Engineer: The target is a lyase, possibly a single domain of it, and the binder is a 65-residue minibinder.
Target sequence: MDPIGLTVGPDQALWVAELSGDRIDRVALDGTVGHHPVSRGVGAQGIVAAADGKLWFTESRASRVGRLDPASGQVQEDAVATGAWPDQIAAGQDGSVWVSEYNSDRMGRVM
Starting binder sequence: SLEFNFDFLVGDDEPVSKERAVSVMFRTADRLEEYRNDPSVTLEEFMRIEREAVRYVLRLIKRLQ

Folding the sequences together gives this model.
Amino acid sequence: MDPIGLTVGPDQALWVAELSGDRIDRVALDGTVGHHPVSRGVGAQGIVAAADGKLWFTESRASRVGRLDPASGQVQEDAVATGAWPDQIAAGQDGSVWVSEYNSDRMGRVM
Amino acid sequence: SLEFNFDFLVGDDEPVSKERAVSVMFRTADRLEEYRNDPSVTLEEFMRIEREAVRYVLRLIKRLQ
């Protein structure tokens, strides 16, 4: 399965995780397309807009969670447990961000 | 079960303006958010529709370039 994601960001643009997992695309309302590379081979997948004004995404193959600042385009990445496969990602109304593990029925808080 | 066949989608061979293509992309995202918030839609159904929607949107993005 190719986990993939699509969301409207806090910048009112559409953000799409590429199926290759090597970049995140942004489509502005005026049709401008931007490509935001992530580290090669990380498997960037599920993506959500969070209350901190950033886009959070899973890097399943790299056992990391990434966040992208839509204003600067800068990406921060934080490790999750070694060997984990973070899969789904969700934003809580309280500003929290939660990630599921592949083959798990549990969500873990990452912020 | 839910199908990815929204009435506003454009076919791969159908001519489409840049403005229409962008509109369709955003409407697709809006429809997905409705399903995400719909308690009658299971997580499995939503994930399937989301995958199809993302593949479709990526094809439209390619047409804009």

Analyst: Every structure here is computed, and every effect reported rests on how a structure prediction model scores the interface, not on a measurement.

Engineer: The first variant carries three mutations: Val22→Met on the first helix, and Met47→Thr and Arg51→Asn on the second. How does it compare with the starting design?

Analyst: Its predicted affinity is lower, so the starting design remains the running best. Val22 sits against the target's Leu29, and Met22 reaches further, to Val27 and Gly31 as well. On the second helix, Met47 gives up its contact with the target's Gln88, as Thr47 holds nothing steadily. Asn51 swaps Arg51's contact with Ile4 for one with Met1 and a side-chain hydrogen bond to the backbone of Ile4. The shorter Thr47 may cost more than Met22 gains, but the three mutations can't be separated.

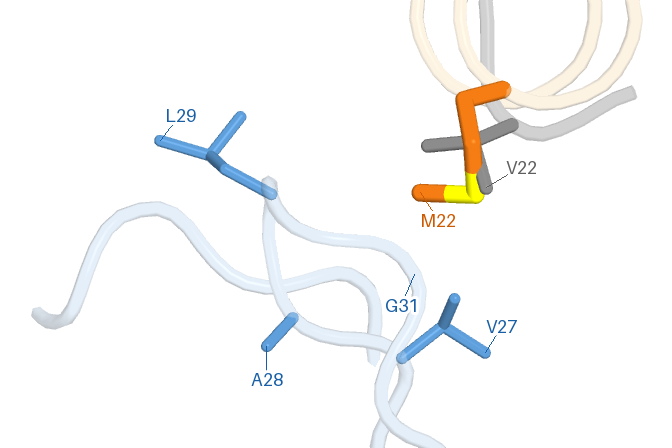
Close-up of Val22→Met, with the old side chain gray, the new one orange and the target's Val27, Ala28, Leu29 and Gly31 blue. The close-ups each come from a single predicted structure, whose polar contacts are dashed; the discussion ignores those that don't recur across predictions.

Engineer: Next, two mutations on the second helix: Glu50→Arg, at a position with only glancing contact near the target's Ile4, Gly5 and Leu6, and Leu58→Phe, where leucine rests on the target's Val16 and Leu19.

Analyst: Predicted affinity drops, and neither mutation is kept. Phe58 leaves Val16 and Leu19 and lies against Pro3 and Glu18 instead. Arg50 still makes only passing contact. One plausible reason is that the larger aromatic ring doesn't fit where leucine did, though Arg50 could also contribute.

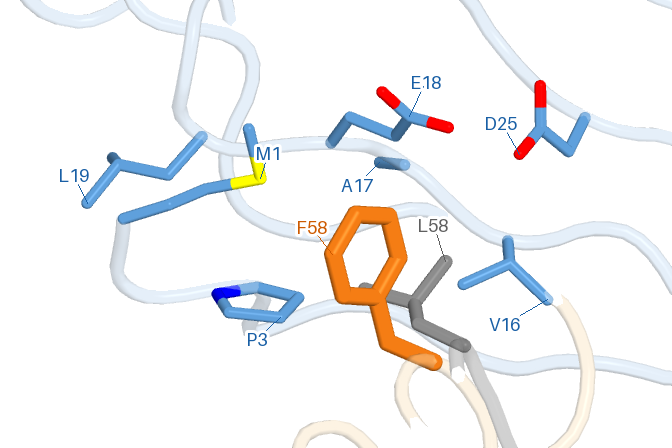
Close-up of Leu58→Phe beside the target's Met1, Pro3, Val16, Ala17, Glu18, Leu19 and Asp25.

Engineer: What about Arg55→Asp alone? Arg55, on the second helix, forms a salt bridge with the target's Asp2 and also touches Leu19.

Analyst: Predicted affinity is essentially unchanged, so the running best stays as it was. Asp55 loses both contacts and brings a negative charge close to the target's Glu18, which looks unfavorable on paper. Since the result hardly moves, the salt bridge from Arg55 probably adds little in this model.

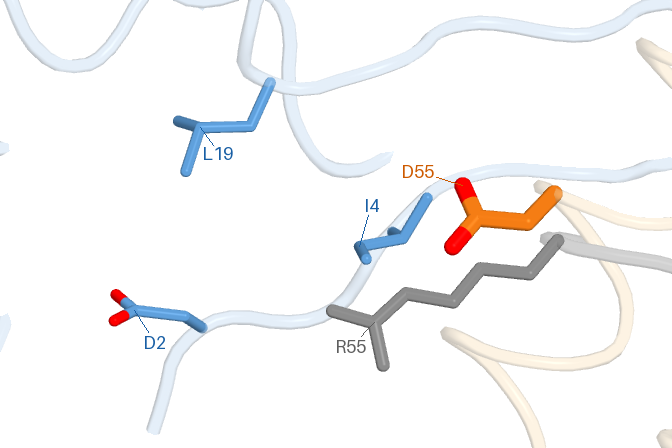
Close-up of Arg55→Asp beside the target's Asp2, Ile4 and Leu19.

Engineer: Now three together: Lys18→Met and Phe26→Leu on the first helix, and Val57→Glu on the second. Lys18 lies on the target's Gly31, Phe26 on Val8, Ala13, Leu14 and Leu29, and Val57 on Leu6.

Analyst: This variant has much lower predicted affinity and is dropped. The model no longer settles on a reliable placement for the binder, so there are no new contacts to interpret. Shrinking Phe26 and putting a charge at 57, beside a greasy leucine, could each weaken the nonpolar contact, but the result doesn't say which mutation matters most.

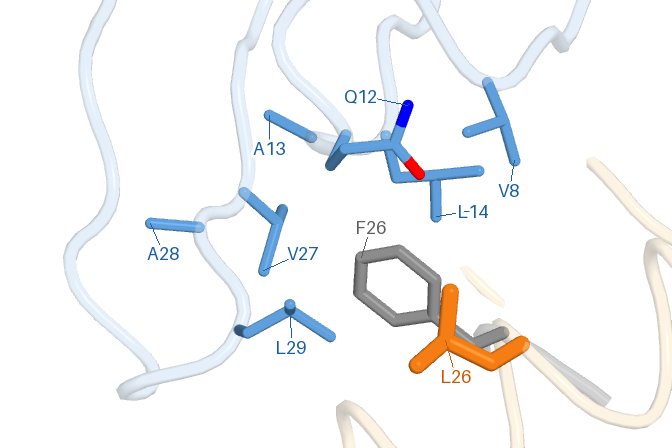
Close-up of Phe26→Leu, laid onto the earlier design's pose, beside the target's Val8, Gln12, Ala13, Leu14, Val27, Ala28 and Leu29.

Engineer: Back to position 58, this time with a charge: Leu58→Glu, on its own.

Analyst: Here predicted affinity is higher, and Glu58 is carried forward in a new running best. The leucine's contacts with the target's Val16 and Leu19 give way to a side-chain hydrogen bond to the backbone of Leu19. Glu58 also lies against Glu18, a like charge that should count against it. The hydrogen bond may outweigh that repulsion. Nearby, the binder's Arg36 and Phe46 now reach Ile4, and Glu50 bonds to the backbone of Gly5.

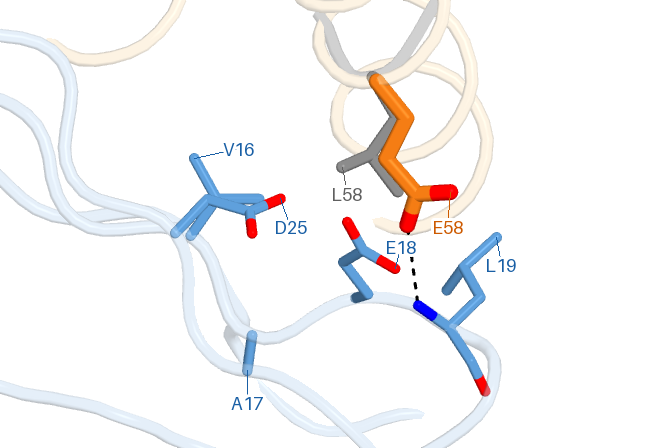
Close-up of Leu58→Glu beside the target's Val16, Ala17, Glu18, Leu19 and Asp25.

Engineer: Val54, one turn earlier on the same helix, touches the target's Gly5 and Leu19. Does Val54→Leu change anything?

Analyst: Predicted affinity stays about level, so Val54 is retained. Leu54 keeps both contacts and adds Leu6. The extra bulk is evidently tolerated, but the added contact seems to bring no real benefit.

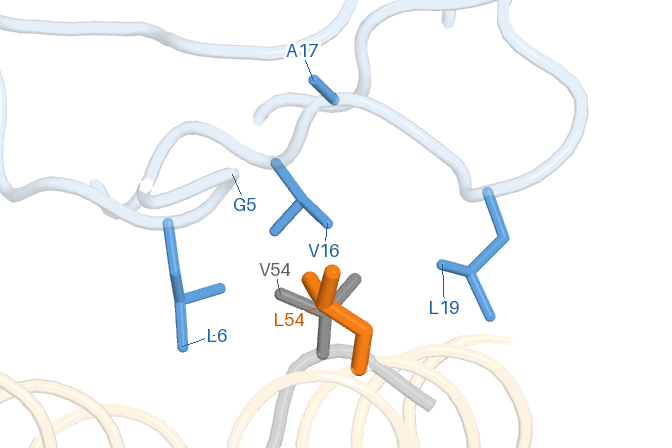
Close-up of Val54→Leu beside the target's Gly5, Leu6, Val16, Ala17 and Leu19.

Engineer: The next variant combines Met47→Ile, Arg51→Lys and Glu58→Leu. In the running best, Met47 lies on the target's Met1 and Asp2, Arg51 pairs with Asp2 and touches Leu19, and Glu58 has its hydrogen bond to Leu19.

Analyst: That combination lowers predicted affinity, and all three mutations are discarded. Ile47 moves to Gln88, Lys51 still touches Asp2 but without a salt bridge, and Leu58 returns to nonpolar contact with Val16 and Leu19. The loss of polar partners at 51 and 58 is a likely factor, with the share of each unknown.

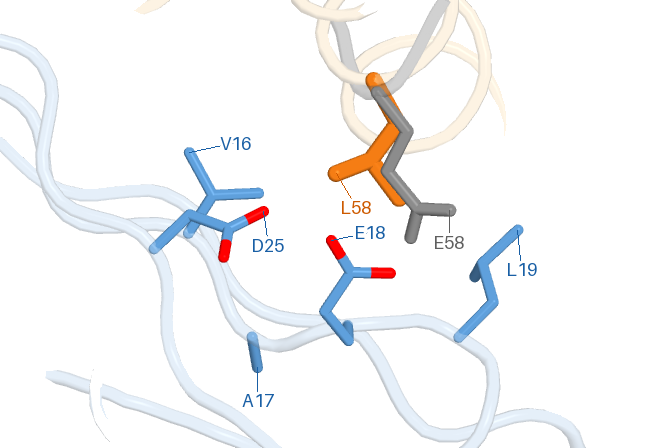
Close-up of Glu58→Leu beside the target's Val16, Ala17, Glu18, Leu19 and Asp25.

Engineer: Phe26 on the first helix again, now as a single mutation: Phe26→Arg.

Analyst: Predicted affinity is far lower, and Phe26 stays. No dependable placement of the binder survives. Phe26 fills a nonpolar patch made by the target's Val8, Ala13, Leu14 and Leu29, and a charged side chain is probably a poor substitute there.

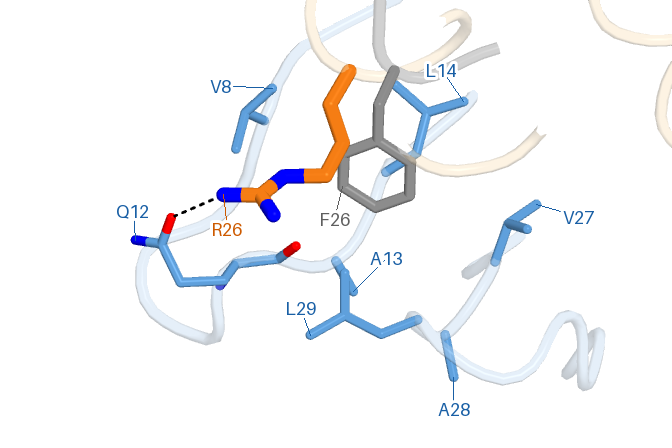
Close-up of Phe26→Arg beside the target's Val8, Gln12, Ala13, Leu14, Val27, Ala28 and Leu29.

Engineer: Ile61, near the end of the second helix, rests on the target's Val27 and Val33. What if Ile61→Phe puts an aromatic ring there?

Analyst: It brings a steep fall in predicted affinity, so Ile61 remains. Again the model finds no reliable pose. Phenylalanine is nonpolar too, so greasiness alone can't be the issue; its larger size is the likelier problem.

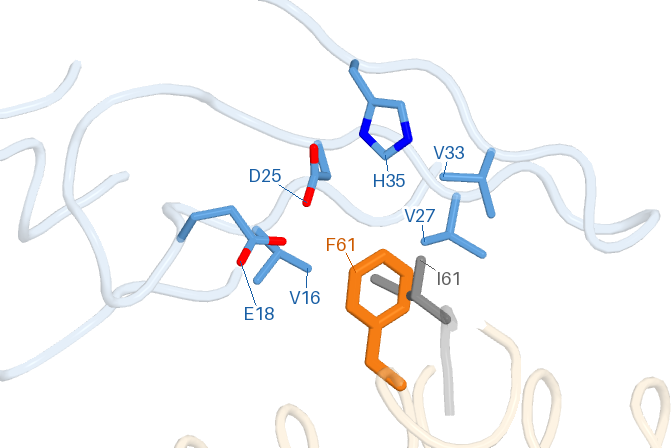
Close-up of Ile61→Phe beside the target's Val16, Glu18, Asp25, Val27, Val33 and His35.

Engineer: Two mutations now, one per helix: Met25→Trp, where methionine touches the target's Leu14 and Val27, and Val54→Ala.

Analyst: The pair has much lower predicted affinity and goes no further. With no trustworthy pose, its contacts can't be read. Tryptophan may be too bulky for the spot Met25 occupies, while Ala54 offers less surface to Gly5 and Leu19. Either change could be responsible.

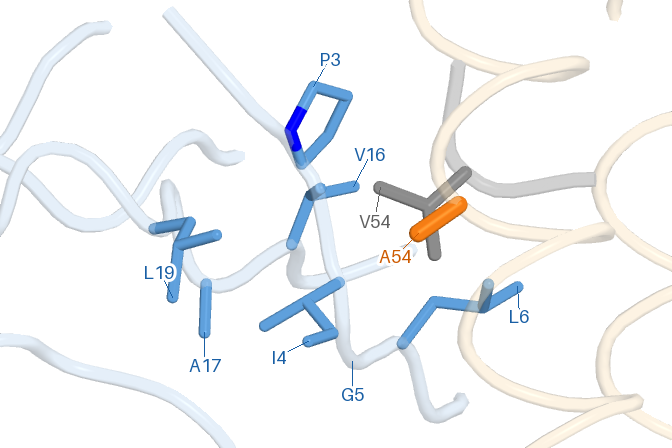
Close-up of Val54→Ala beside the target's Pro3, Ile4, Gly5, Leu6, Val16, Ala17 and Leu19.

Engineer: Next, Ser40→Asn in the loop between the helices and Leu43→Arg at the start of the second helix. Ser40 has no steady contact, and Leu43 only grazes the target's Gln88.

Analyst: Predicted affinity rises, and both mutations join the running best. Arg43 forms salt bridges with the target's Asp2 and Asp87, a sensible match of opposite charges and the likeliest source of the gain. Asn40 touches nothing steadily, though its effect wasn't isolated.

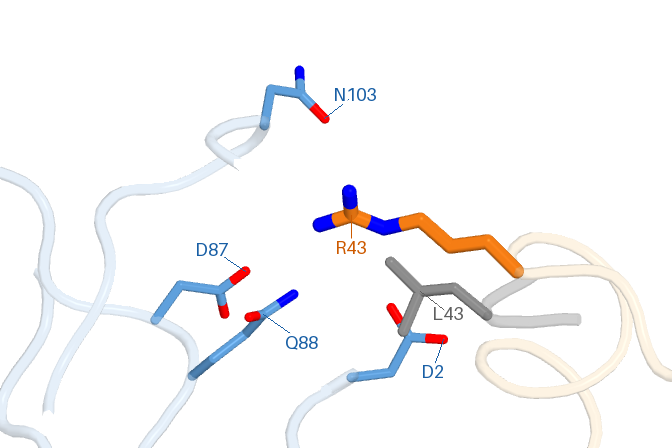
Close-up of Leu43→Arg beside the target's Asp2, Asp87, Gln88 and Asn103.

Engineer: Leu64, at the far end of the second helix, lies against the target's Val33. How does Leu64→Gly fare?

Analyst: Predicted affinity is lower, so Leu64 is kept. Glycine has no side chain to reach Val33, and the contact disappears. Glycine also tends to loosen helices, which may add to the loss.

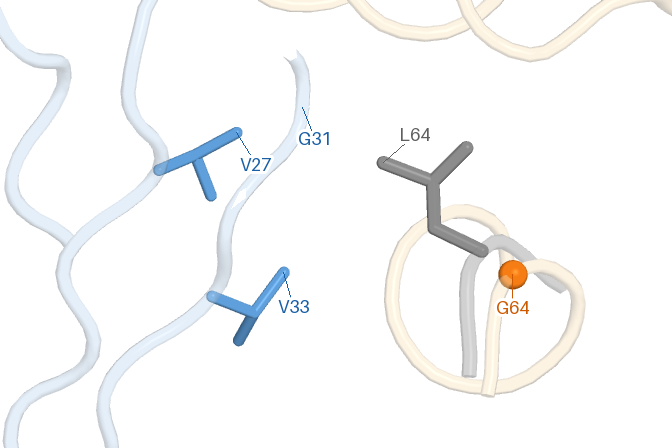
Close-up of Leu64→Gly beside the target's Val27, Gly31 and Val33.

Engineer: Three more together: Leu2→Pro in the first loop, away from the target; Ala29→Leu on the first helix, where alanine touches the target's Leu6; and Glu50→Gln, where glutamate contacts Ile4 and bonds to the backbone of Gly5.

Analyst: This variant has higher predicted affinity, and all three mutations are carried forward. Leu29 keeps Leu6 and adds Thr7, while Gln50 preserves both of Glu50's contacts. Pro2 still touches nothing. The larger nonpolar side chain at 29 is a reasonable explanation, but the mutations aren't tested apart.

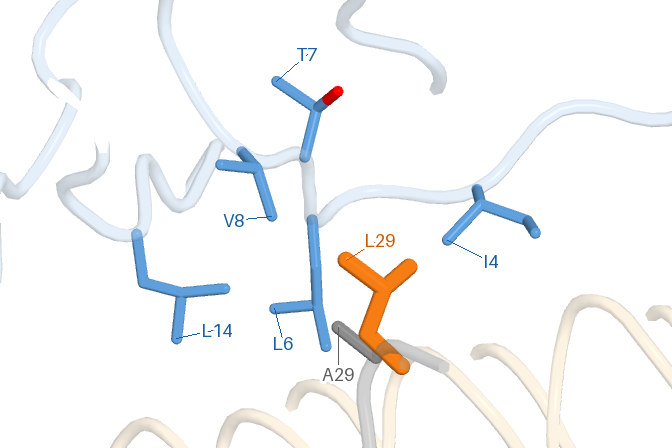
Close-up of Ala29→Leu beside the target's Ile4, Leu6, Thr7, Val8 and Leu14.

Engineer: Does trimming or reshaping those nonpolar residues matter? The variant is Leu29→Val with Ile61→Leu.

Analyst: Predicted affinity falls sharply, and neither is adopted. Val29 makes only slight contact with the target's Leu6, Val8 and Leu14. Leu61 keeps Asp25, Val27 and Val33 but loses Val16. Poorer nonpolar packing at both positions fits the direction of the result, though these modest contact changes don't fully explain its size.

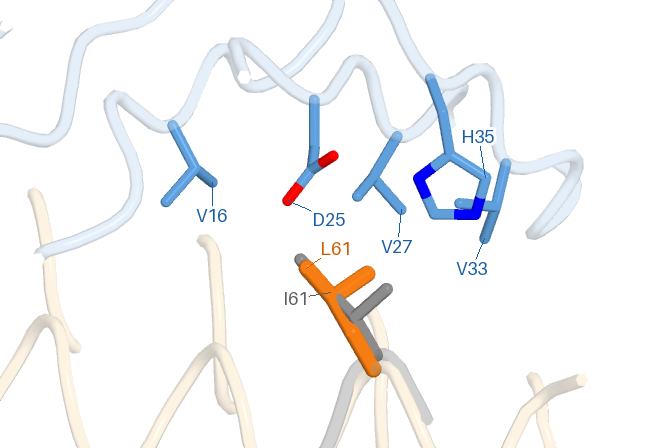
Close-up of Ile61→Leu beside the target's Val16, Asp25, Val27, Val33 and His35.

Engineer: Now Phe46→Ile and Val57→Leu, both on the second helix. Phe46 lies on the target's Asp2 and Ile4, Val57 on Leu6 and Val16.

Analyst: Predicted affinity is far lower once more, and both original residues stay. The binder has no reliable placement. Both replacements are nonpolar, so the trouble may lie in shape: Ile46 lacks the aromatic ring, and Leu57 is larger than valine. Which one dominates is unclear.

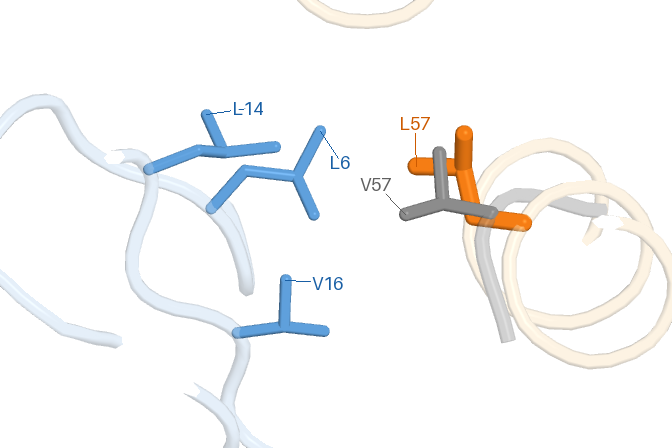
Close-up of Val57→Leu, laid onto the earlier design's pose, beside the target's Leu6, Leu14 and Val16.

Engineer: Phe46 appears again, this time as Phe46→Glu, along with Glu58→Asp.

Analyst: That pairing is also much lower in predicted affinity, so it is rejected. Glu46 has no steady contact, and the binder's Arg36 and Arg43 lose their hold on the target's Asp2. Asp58 keeps the negative charge near Glu18, with Asp25 now close too, but no longer bonds to Leu19. Its shorter side chain may be why. The two effects can't be divided.

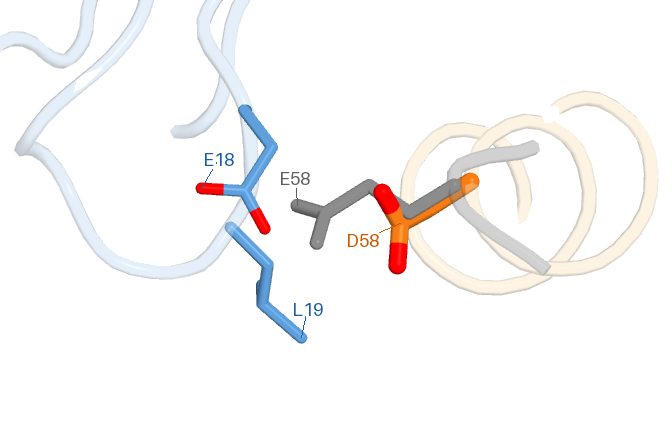
Close-up of Glu58→Asp beside the target's Glu18 and Leu19.

Engineer: And Arg43→Lys alone, with Arg43 currently paired to the target's Asp2?

Analyst: Predicted affinity barely moves, and Arg43 is retained. Lys43 still touches Asp2 but forms its salt bridge with Asp87. A positive charge seems to be what counts here, with either side chain able to supply it.

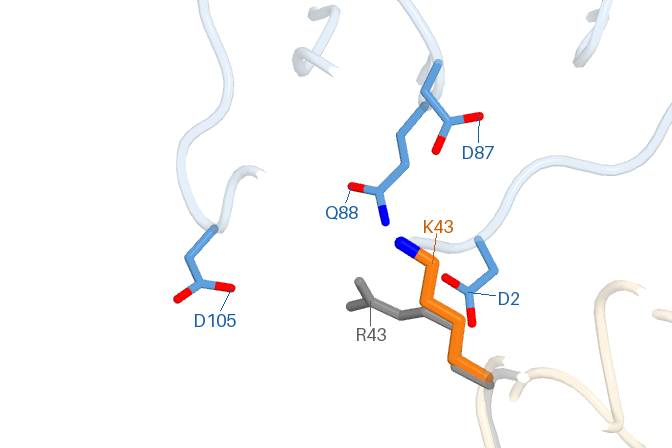
Close-up of Arg43→Lys beside the target's Asp2, Asp87, Gln88 and Asp105.

Engineer: Which design stands as the best overall, and what has changed since the start?

Analyst: It is the variant that brought in Pro2, Leu29 and Gln50, on top of the earlier Glu58, Asn40 and Arg43. Its predicted affinity is much higher than the starting design's.
Final binder sequence: SPEFNFDFLVGDDEPVSKERAVSVMFRTLDRLEEYRNDPNVTREEFMRIQREAVRYVERLIKRLQ

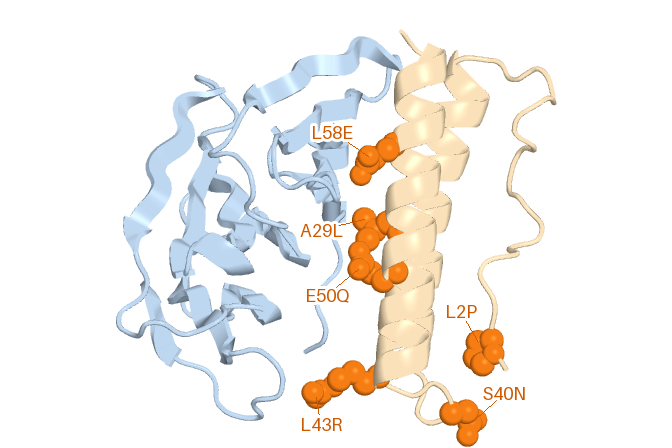
The whole final complex, with the target pale blue, the binder pale orange and the side chains that differ from the start shown as orange spheres.

Engineer: So what does this target want from a binder?

Analyst: The predictions favor a nonpolar core with polar contacts around it. In the core, Phe26 covers the target's Val8, Leu14 and Leu29, and arginine there is strongly disfavored. Ile61 suits Val16, Val27 and Val33; phenylalanine is a poor swap, and leucine looks doubtful, though it was tried only alongside Val29. Leu64 should keep a side chain that reaches Val33. Leucine at 29 looks useful against Leu6 and Thr7, and Phe46 and Val57 seem best left alone, but those lessons come from combined mutations. Position 54 accepts valine or leucine.

Around the core, position 58 favors glutamate, whose side chain bonds to the backbone of Leu19, over leucine. Position 43 favors a positive charge facing Asp2 and Asp87, with lysine about as good as arginine. Charge pairing isn't a universal gain, however: removing Arg55's salt bridge costs almost nothing. What the predictions advise against is a charge in place of Phe26, extra bulk at 61, and the loss of nonpolar reach at 64.